Researcher: The binder covers a surface of the Escherichia coli type 4 pilus major pilin where hydrophobic side chains from strands and helices lie among polar residues and loops.

The target sequence is: TSSDYIKTLTQSGSLPADMIAGGNKAKNAWGGDVTIKATADKYGYTITSNNVPKENCVELINSLRSSSMFTKIMNTAPASVDPVTVCSNDKNNITLETNS

The starting design, a 63-residue minibinder, is: MDKYLKKIKKALKKLGKKEGFSEKKVEKAFKEAEKLYKLLPSNNKEGAYEVLMLIGLAELMKQ

The two are predicted to dock like this:
């Protein structure tokens, strides 16, 4: 399969209907584009979720940084990520990466 | 089971059937999403649900 997991998920009908944006694309509750791309070795992935309001971004990053799952959150090591700093805009683009 | 976790599990089972993943792999991906879901405050689960869905689906798709 391709490294573009959203394309695969859309074409297989696996995404919930409320996340489908058409054109092999997915969206979040705020209408922001979401993507999942496999890493080159296929043992990890990068997720993006765009247009996330400040409050939602801060709470999500704060919760996710306490997990051991991600190698990068907002392009920063999870131990170093500060949710208020990385979620400073009214609408934020979230990036999550795992390599395991 | 919480309605968001039920939706995530349903999506993972559907993907597993369509792509031929084992039930063991489906359950492992669900457990990862469930761990993250439990870290969220109760008042933010609706807003985080889609990210958790994507994480679960990606865990199932990865090698």
């Amino acid at each position: 399969t391709s490294s573009d997991y959203i394309k695969t998920l859309t074409q297989s009908g696996s995404l919930p209907a409320d996340m489908i944006a058409g054109g092999n694309k997915a969206k979040n509750a705020w209408g922001g584009d979401v993507t999942i791309k496999a890493t080159a070795d296929k043992y990890g992935y990068t997720i993006t979720s765009n247009n996330v309001p400040k409050e939602n971004c801060v709470e999500l990053i704060n919760s996710l940084r306490s997990s051991s799952m991600f190698t990068k959150i907002m392009n920063t090591a999870p131990a170093s990520v500060d949710p208020v700093t990385v979620c400073s805009n009214d609408k934020n683009n979230i990036t999550l990466e795992t390599n395991s | 089971m919480d309605k968001y976790l039920k939706k995530i599990k349903k999506a993972l089972k559907k993907l597993g059937k369509k792509e031929g993943f084992s039930e063991k792999k489906v359950e492992k991906a669900f457990k990862e999403a469930e761990k993250l879901y439990k870290l969220l405050p109760s008042n933010n689960k609706e807003g985080a649900y889609e990210v958790l869905m994507l994480i679960g689906l990606a865990e199932l798709m990865k090698q």

How does it sit there?

Modeller: All structures and effects here are predictions, with no measured binding data behind them. The binder's third helix lies across the target's I36, Y45 and I47, its first helix meets the stretch from L9 to S14, and its second reaches L64 and M69. Each round mutates the incumbent, the best binder so far, and is compared with it.

Researcher: Had Q63A been chosen, would the binder hold the target more firmly?

Modeller: No, it is predicted to hold about as firmly, so the starting design stays. This terminal residue hydrogen-bonds to the target's K42 backbone to backbone and rests against K42 and Y43. Alanine does the same, suggesting that the glutamine side chain adds little.

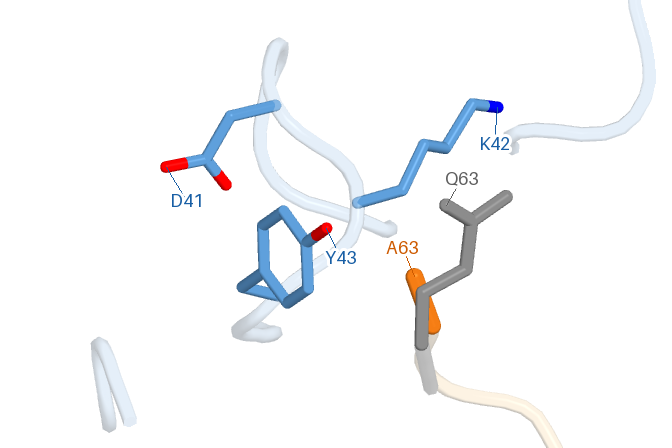
Q63A beside the target's D41, K42 and Y43, with the old side chain gray, the new one orange and target residues blue. Dashes in these pictures mark polar contacts in a single prediction; the discussion ignores those that don't recur across predictions.

Researcher: True or false: M61Q would cost the binder some binding.

Modeller: True, a loss is predicted. Methionine, in the third helix, lies against the target's Y5 and T8, and its backbone hydrogen-bonds to Y5. Glutamine keeps only the packing on Y5. A polar amide probably covers this spot less well.

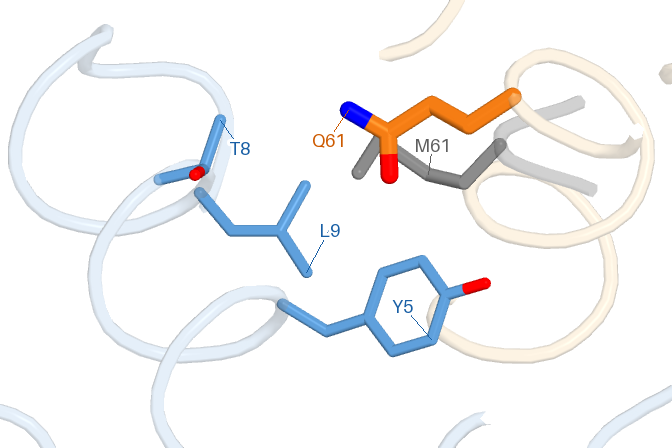
M61Q with the target's Y5, T8 and L9.

Researcher: Would A11T, M53Y and K62F together hurt the binder's grip?

Modeller: Yes, the predicted grip is far weaker, with no reliable placement on the target. In the incumbent, binder A11 grazes the target's S14, M53 meets its P16 and M19, and K62 lies along its Y43 and Y45. The new aromatic rings may not fit, but no single mutation can be blamed.

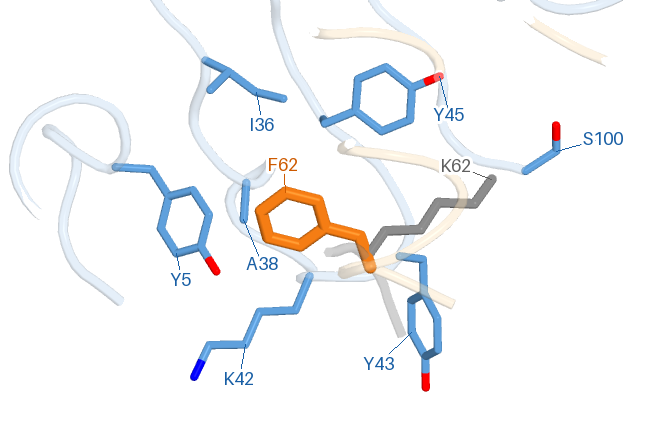
K62F among target residues including Y5, Y43, Y45 and S100.

Researcher: With L36F, is binding tightened or loosened?

Modeller: Loosened, going by the prediction. This second-helix leucine sits against the target's L64, M69 and F70. Phenylalanine keeps those and adds S67, but binder N44 loses its hydrogen bond to target E59. The larger ring may nudge the binder out of position.

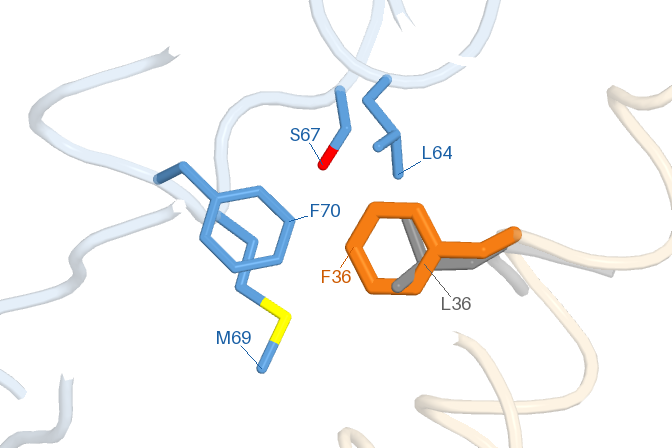
L36F with the target's L64, S67, M69 and F70.

Researcher: Is binding gained or reduced with K18E?

Modeller: Gained, as modelled, and this variant becomes the incumbent. The first-helix lysine touches the target's S12 and hydrogen-bonds to its backbone. Glutamate keeps only the touch, while binder L15 gains a backbone hydrogen bond to target S14. The contacts do not clearly explain the gain, though an acid might suit this lysine-rich helix.

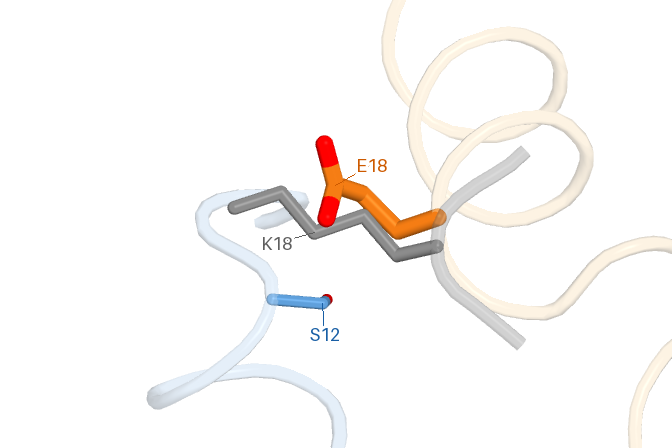
K18E beside the target's S12.

Researcher: Would the binder hold on more firmly with E50Q?

Modeller: No, less firmly in the prediction. This third-helix glutamate lies near the target's D18, a like charge. Glutamine removes that repulsion and keeps the contacts with target M19, N28 and A29, so local chemistry does not explain the loss. Farther off, binder L15 loses its bond to target S14, and binder M61 leaves target L9.

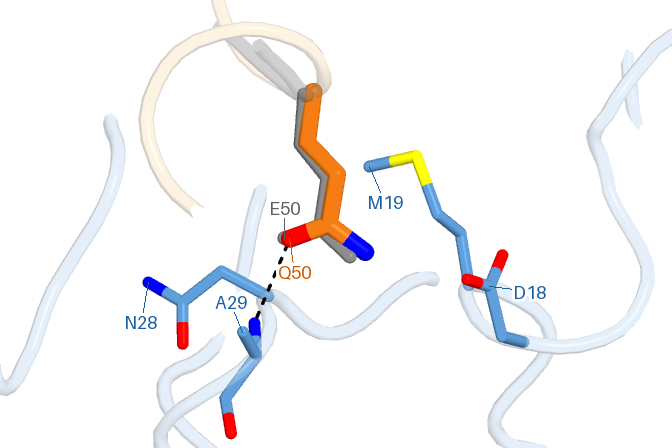
E50Q with the target's D18, M19, N28 and A29.

Researcher: True or false: combining N44L, G47E and E50Q would cost binding.

Modeller: True, the modelled binding drops. Binder positions 44, in a loop, and 47, in the third helix, scarcely touch the target beforehand. Leucine now meets the target's W30, N56, E59 and L60, and glutamate reaches W30 and hydrogen-bonds to N56. Binder Q50 lets go of target N28. Added contact does not guarantee a better design.

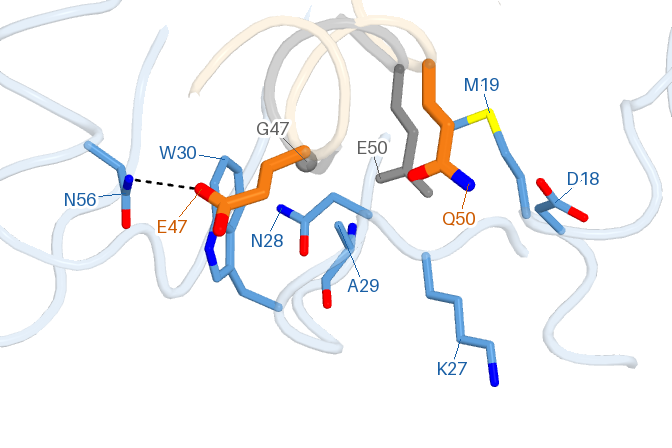
E50Q and G47E near the target's D18, A29, W30 and N56.

Researcher: Would K14R, P41V and A58R hurt the grip?

Modeller: Yes, a large loss is predicted, and no convincing complex emerges. Binder K14 normally touches the target's G13 and S14, P41 its E59, and A58 its I36 and Y45. A long, charged arginine in alanine's hydrophobic seat is a plausible cause, though it is not tested alone.

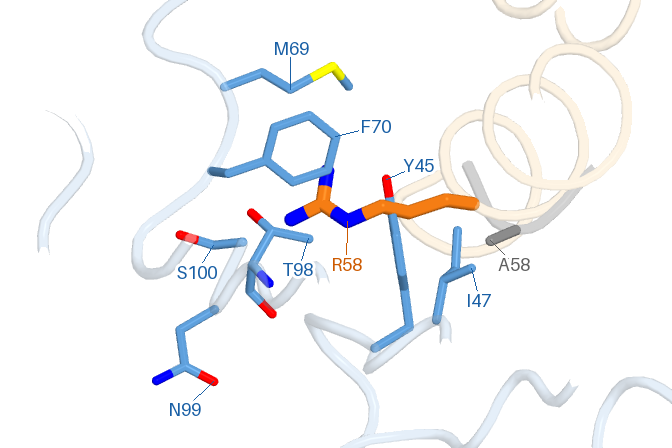
A58R laid onto the earlier design's pose, near the target's Y45, I47, M69 and F70.

Researcher: Do L40T, L57M and K62N tighten or loosen binding?

Modeller: They loosen it greatly, by the look of the model. Threonine gives up the loop leucine's contact with target L60, while methionine keeps target L9 and adds S14. Asparagine trades lysine's contacts with target Y43 and S100 for hydrogen bonds to Y5 and the K42 and G44 backbones, and binder Q63 loses its bond to K42. The new polar contacts apparently cannot make up the losses.

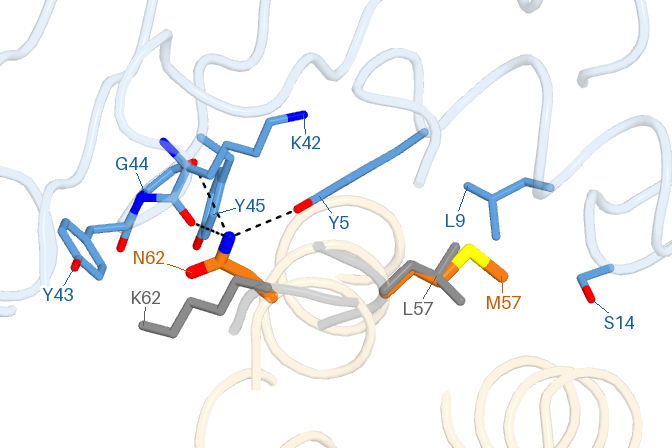
K62N and L57M with the target's Y5, L9, S14, K42, G44 and Y45.

Researcher: Is binding gained or reduced with K14Q, V51I and L54V?

Modeller: Reduced, in the prediction. Glutamine swaps packing on the target's G13 and S14 for a hydrogen bond to the G13 backbone. In the third helix, isoleucine moves from target L60 to L96, and the shorter valine keeps V34 and I36 and gains I47 but loses M19. Shape may matter here as much as hydrophobicity.

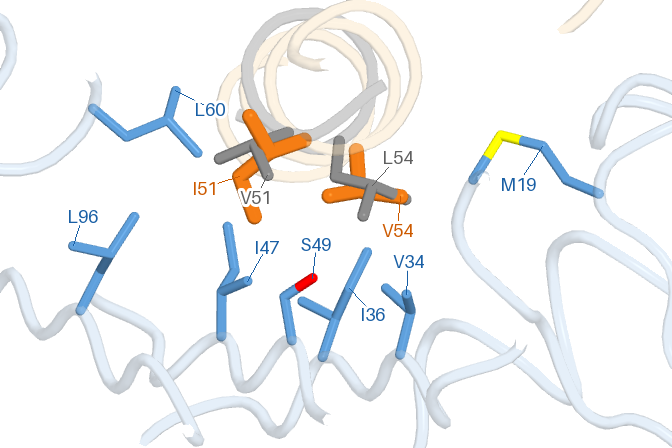
L54V and V51I with the target's M19, V34, I36, I47, L60 and L96.

Researcher: Had K14Y, V51M and Q63W been chosen, would the hold be firmer?

Modeller: No, it is expected to be far weaker. Tyrosine hydrogen-bonds to the target's S12 backbone, methionine leaves target L60 for I47 and L96, and tryptophan loses target K42 and Y43 without finding a lasting partner. Both larger residues tried at binder position 51 abandon L60, though each comes with other mutations.

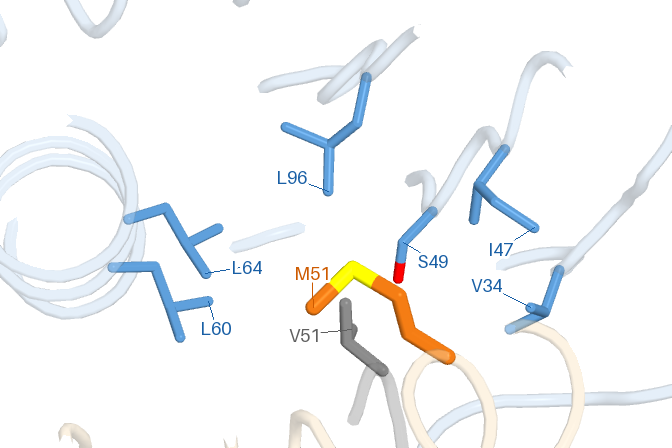
V51M near the target's I47, L60, L64 and L96.

Researcher: True or false: G47E alone would cost binding.

Modeller: True, it is computed to bind less well. Glycine only brushes the target's A29 and W30, whereas glutamate presses against W30 and L60. Placing a charge against these hydrophobic side chains, with no salt bridge to compensate, is probably costly.

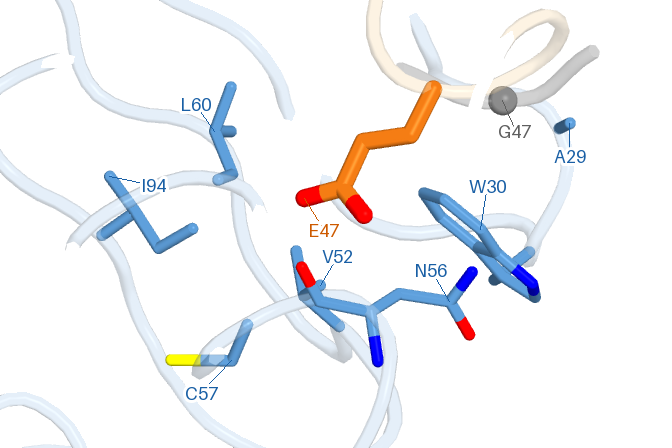
G47E near the target's A29, W30, N56 and L60.

Researcher: Would L15A, M53E and M61I hurt the grip?

Modeller: Yes, they are predicted to weaken it. Alanine loses the first-helix leucine's contact with target L9, and isoleucine keeps target Y5 and L9 but misses T8. Glutamate still touches target P16 but brings a like charge near D18. Any of these could contribute.

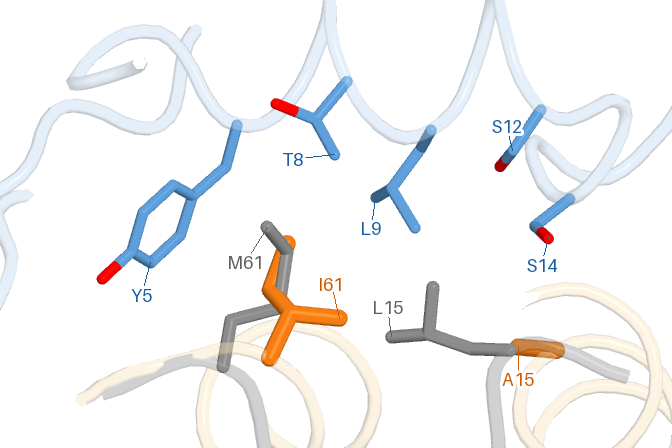
M61I and L15A with the target's Y5, T8, L9, S12 and S14.

Researcher: With E18N, is binding tightened or loosened?

Modeller: Loosened, the prediction suggests. Where glutamate simply touches the target's S12, asparagine hydrogen-bonds to the S12 backbone and to S14, but binder K14 and L15 lose contacts with that same stretch. Lysine also bonds to S12 and trails glutamate, so that bond seems not to be what this position needs.

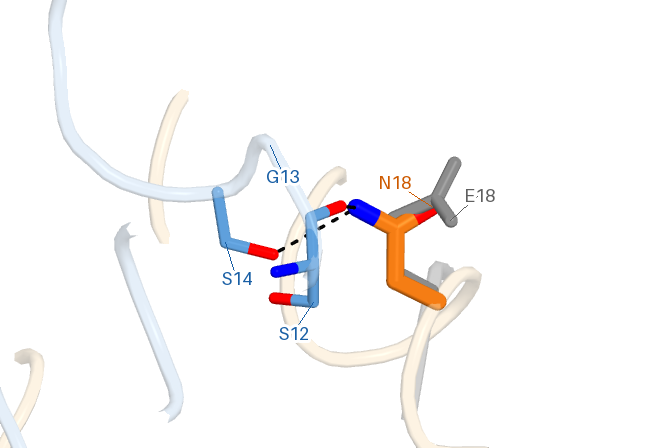
E18N with the target's S12, G13 and S14.

Researcher: Is binding gained or reduced with E19G, N44Y and A58G?

Modeller: Sharply reduced, as predicted, with no dependable binding arrangement. Binder E19 had touched the target's T8, A58 had met its I36 and Y45, and N44 had only skimmed its N56 and E59. Glycines may destabilize the helices, and tyrosine may crowd the loop, but the effects cannot be separated.

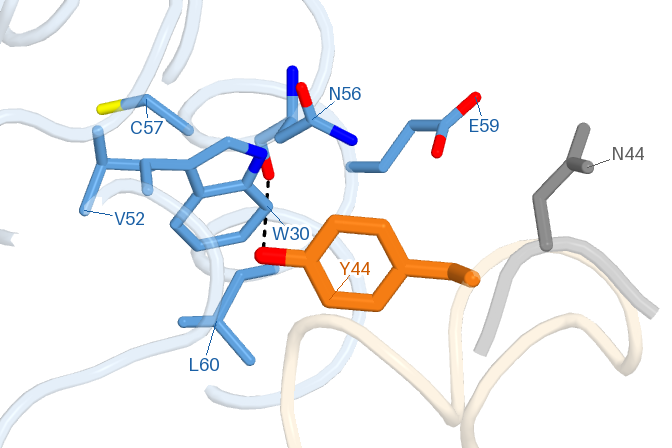
N44Y near the target's W30, N56, E59 and L60.

Researcher: Would the binder hold on more firmly with A11Q, E19L and I55E?

Modeller: No, far less firmly in the prediction, which again finds no trustworthy placement. Binder A11 and E19 lie by the target's S14 and T8, while I55 nestles against its I47, M69 and F70. Burying a carboxylate in that hydrophobic patch is the likeliest problem, although this is an inference.

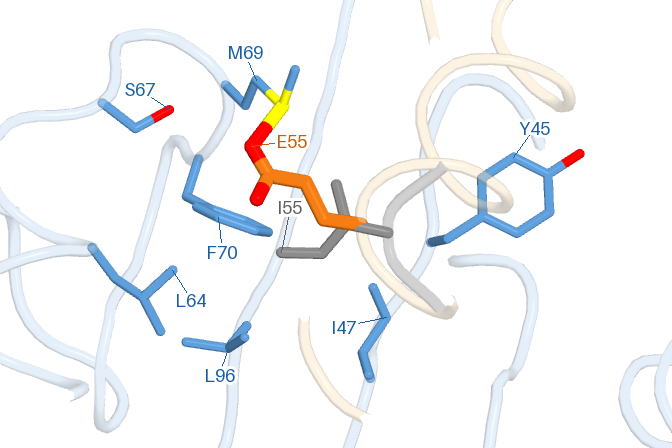
I55E among the target's I47, L64, M69, F70 and L96.

Researcher: True or false: L15V, A48S and E50Q would cost binding.

Modeller: False, binding is predicted to improve, and all three join K18E in the new incumbent. Valine keeps target L9 and packs against S14 in place of leucine's backbone bond. In the third helix, alanine hardly reaches the target, but serine hydrogen-bonds to its N56 and meets L60. Glutamine now hydrogen-bonds to target D18, which it does not do as a lone mutation. Since E50Q alone fares worse, the gain seems to depend on its companions.

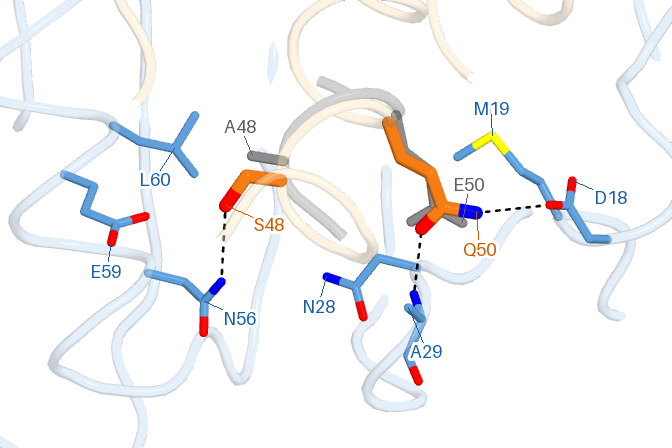
E50Q and A48S with the target's D18, A29, N56 and L60.

Researcher: Would E18Q, E19Y and E59Y hurt the grip?

Modeller: Yes, the modelled grip is much weaker. Binder position 18 makes little contact either way, and tyrosine 19 keeps a hydrogen bond to target S12 while adding T8. Tyrosine 59, in the third helix, loses glutamate's hydrogen bond to target Y45 and its contact with M69. Binder S48 and Q50 also lose their bonds to target N56 and D18, so the damage appears widespread.

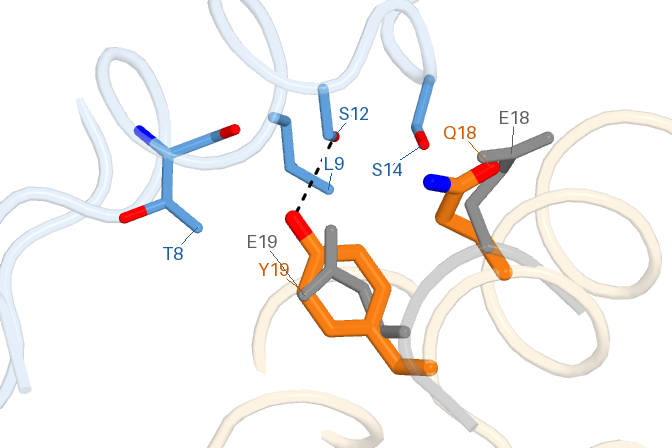
E19Y and E18Q with the target's T8, L9, S12 and S14.

Researcher: With N43H, G47E and L57Q, is binding tightened or loosened?

Modeller: Greatly loosened, going by the model. Histidine gives an idle loop position hydrogen bonds to the target's E55 and E59. Glutamate again meets target W30 and bonds to N56, while binder S48 loses its own bond to N56, perhaps through competition. Glutamine puts a polar group against target L9, in leucine's place, and bonds to the S14 backbone. The blame cannot be divided.

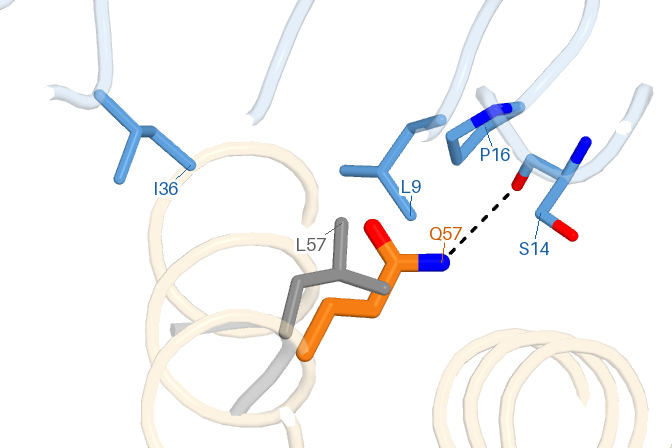
L57Q with the target's L9, S14, P16 and I36.

Researcher: Which design comes out best overall?

Modeller: The one carrying L15V, K18E, A48S and E50Q. It is predicted to bind far better than the starting design, with a confidently modelled interface.

Its sequence is: MDKYLKKIKKALKKVGKEEGFSEKKVEKAFKEAEKLYKLLPSNNKEGSYQVLMLIGLAELMKQ

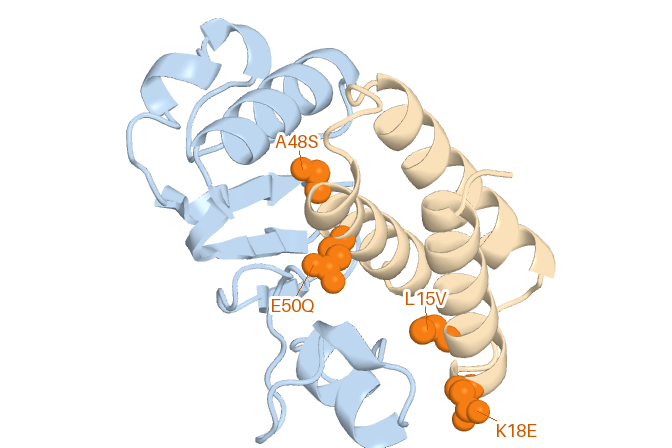
The whole final complex, with the target pale blue, the binder pale orange and side chains that differ from the start as orange spheres.

Researcher: What does this target want from a binder?

Modeller: The predictions favor a hydrophobic third-helix face, with binder V51, L54, I55 and a small A58 covering the target's L60, V34, I36, I47, F70 and Y45. Binder V15, L57 and M61 cover target L9, with M61 also reaching Y5 and T8, and binder L36 meets target L64 and M69.

Around that core they favor well-placed polar groups: binder S48 to target N56 and Q50 to target D18, as a set with V15, and binder E59 to target Y45. Glutamate does best of the residues tried at binder position 18, and position 63 accepts alanine.

They disfavor phenylalanine at binder position 36, glutamate at 47 and glutamine at 61. Less certainly, because those mutations come in groups, they also disfavor charges at 55 and 58 and larger side chains at 51. An extra hydrogen bond or contact seems worth little if it disturbs the fit elsewhere.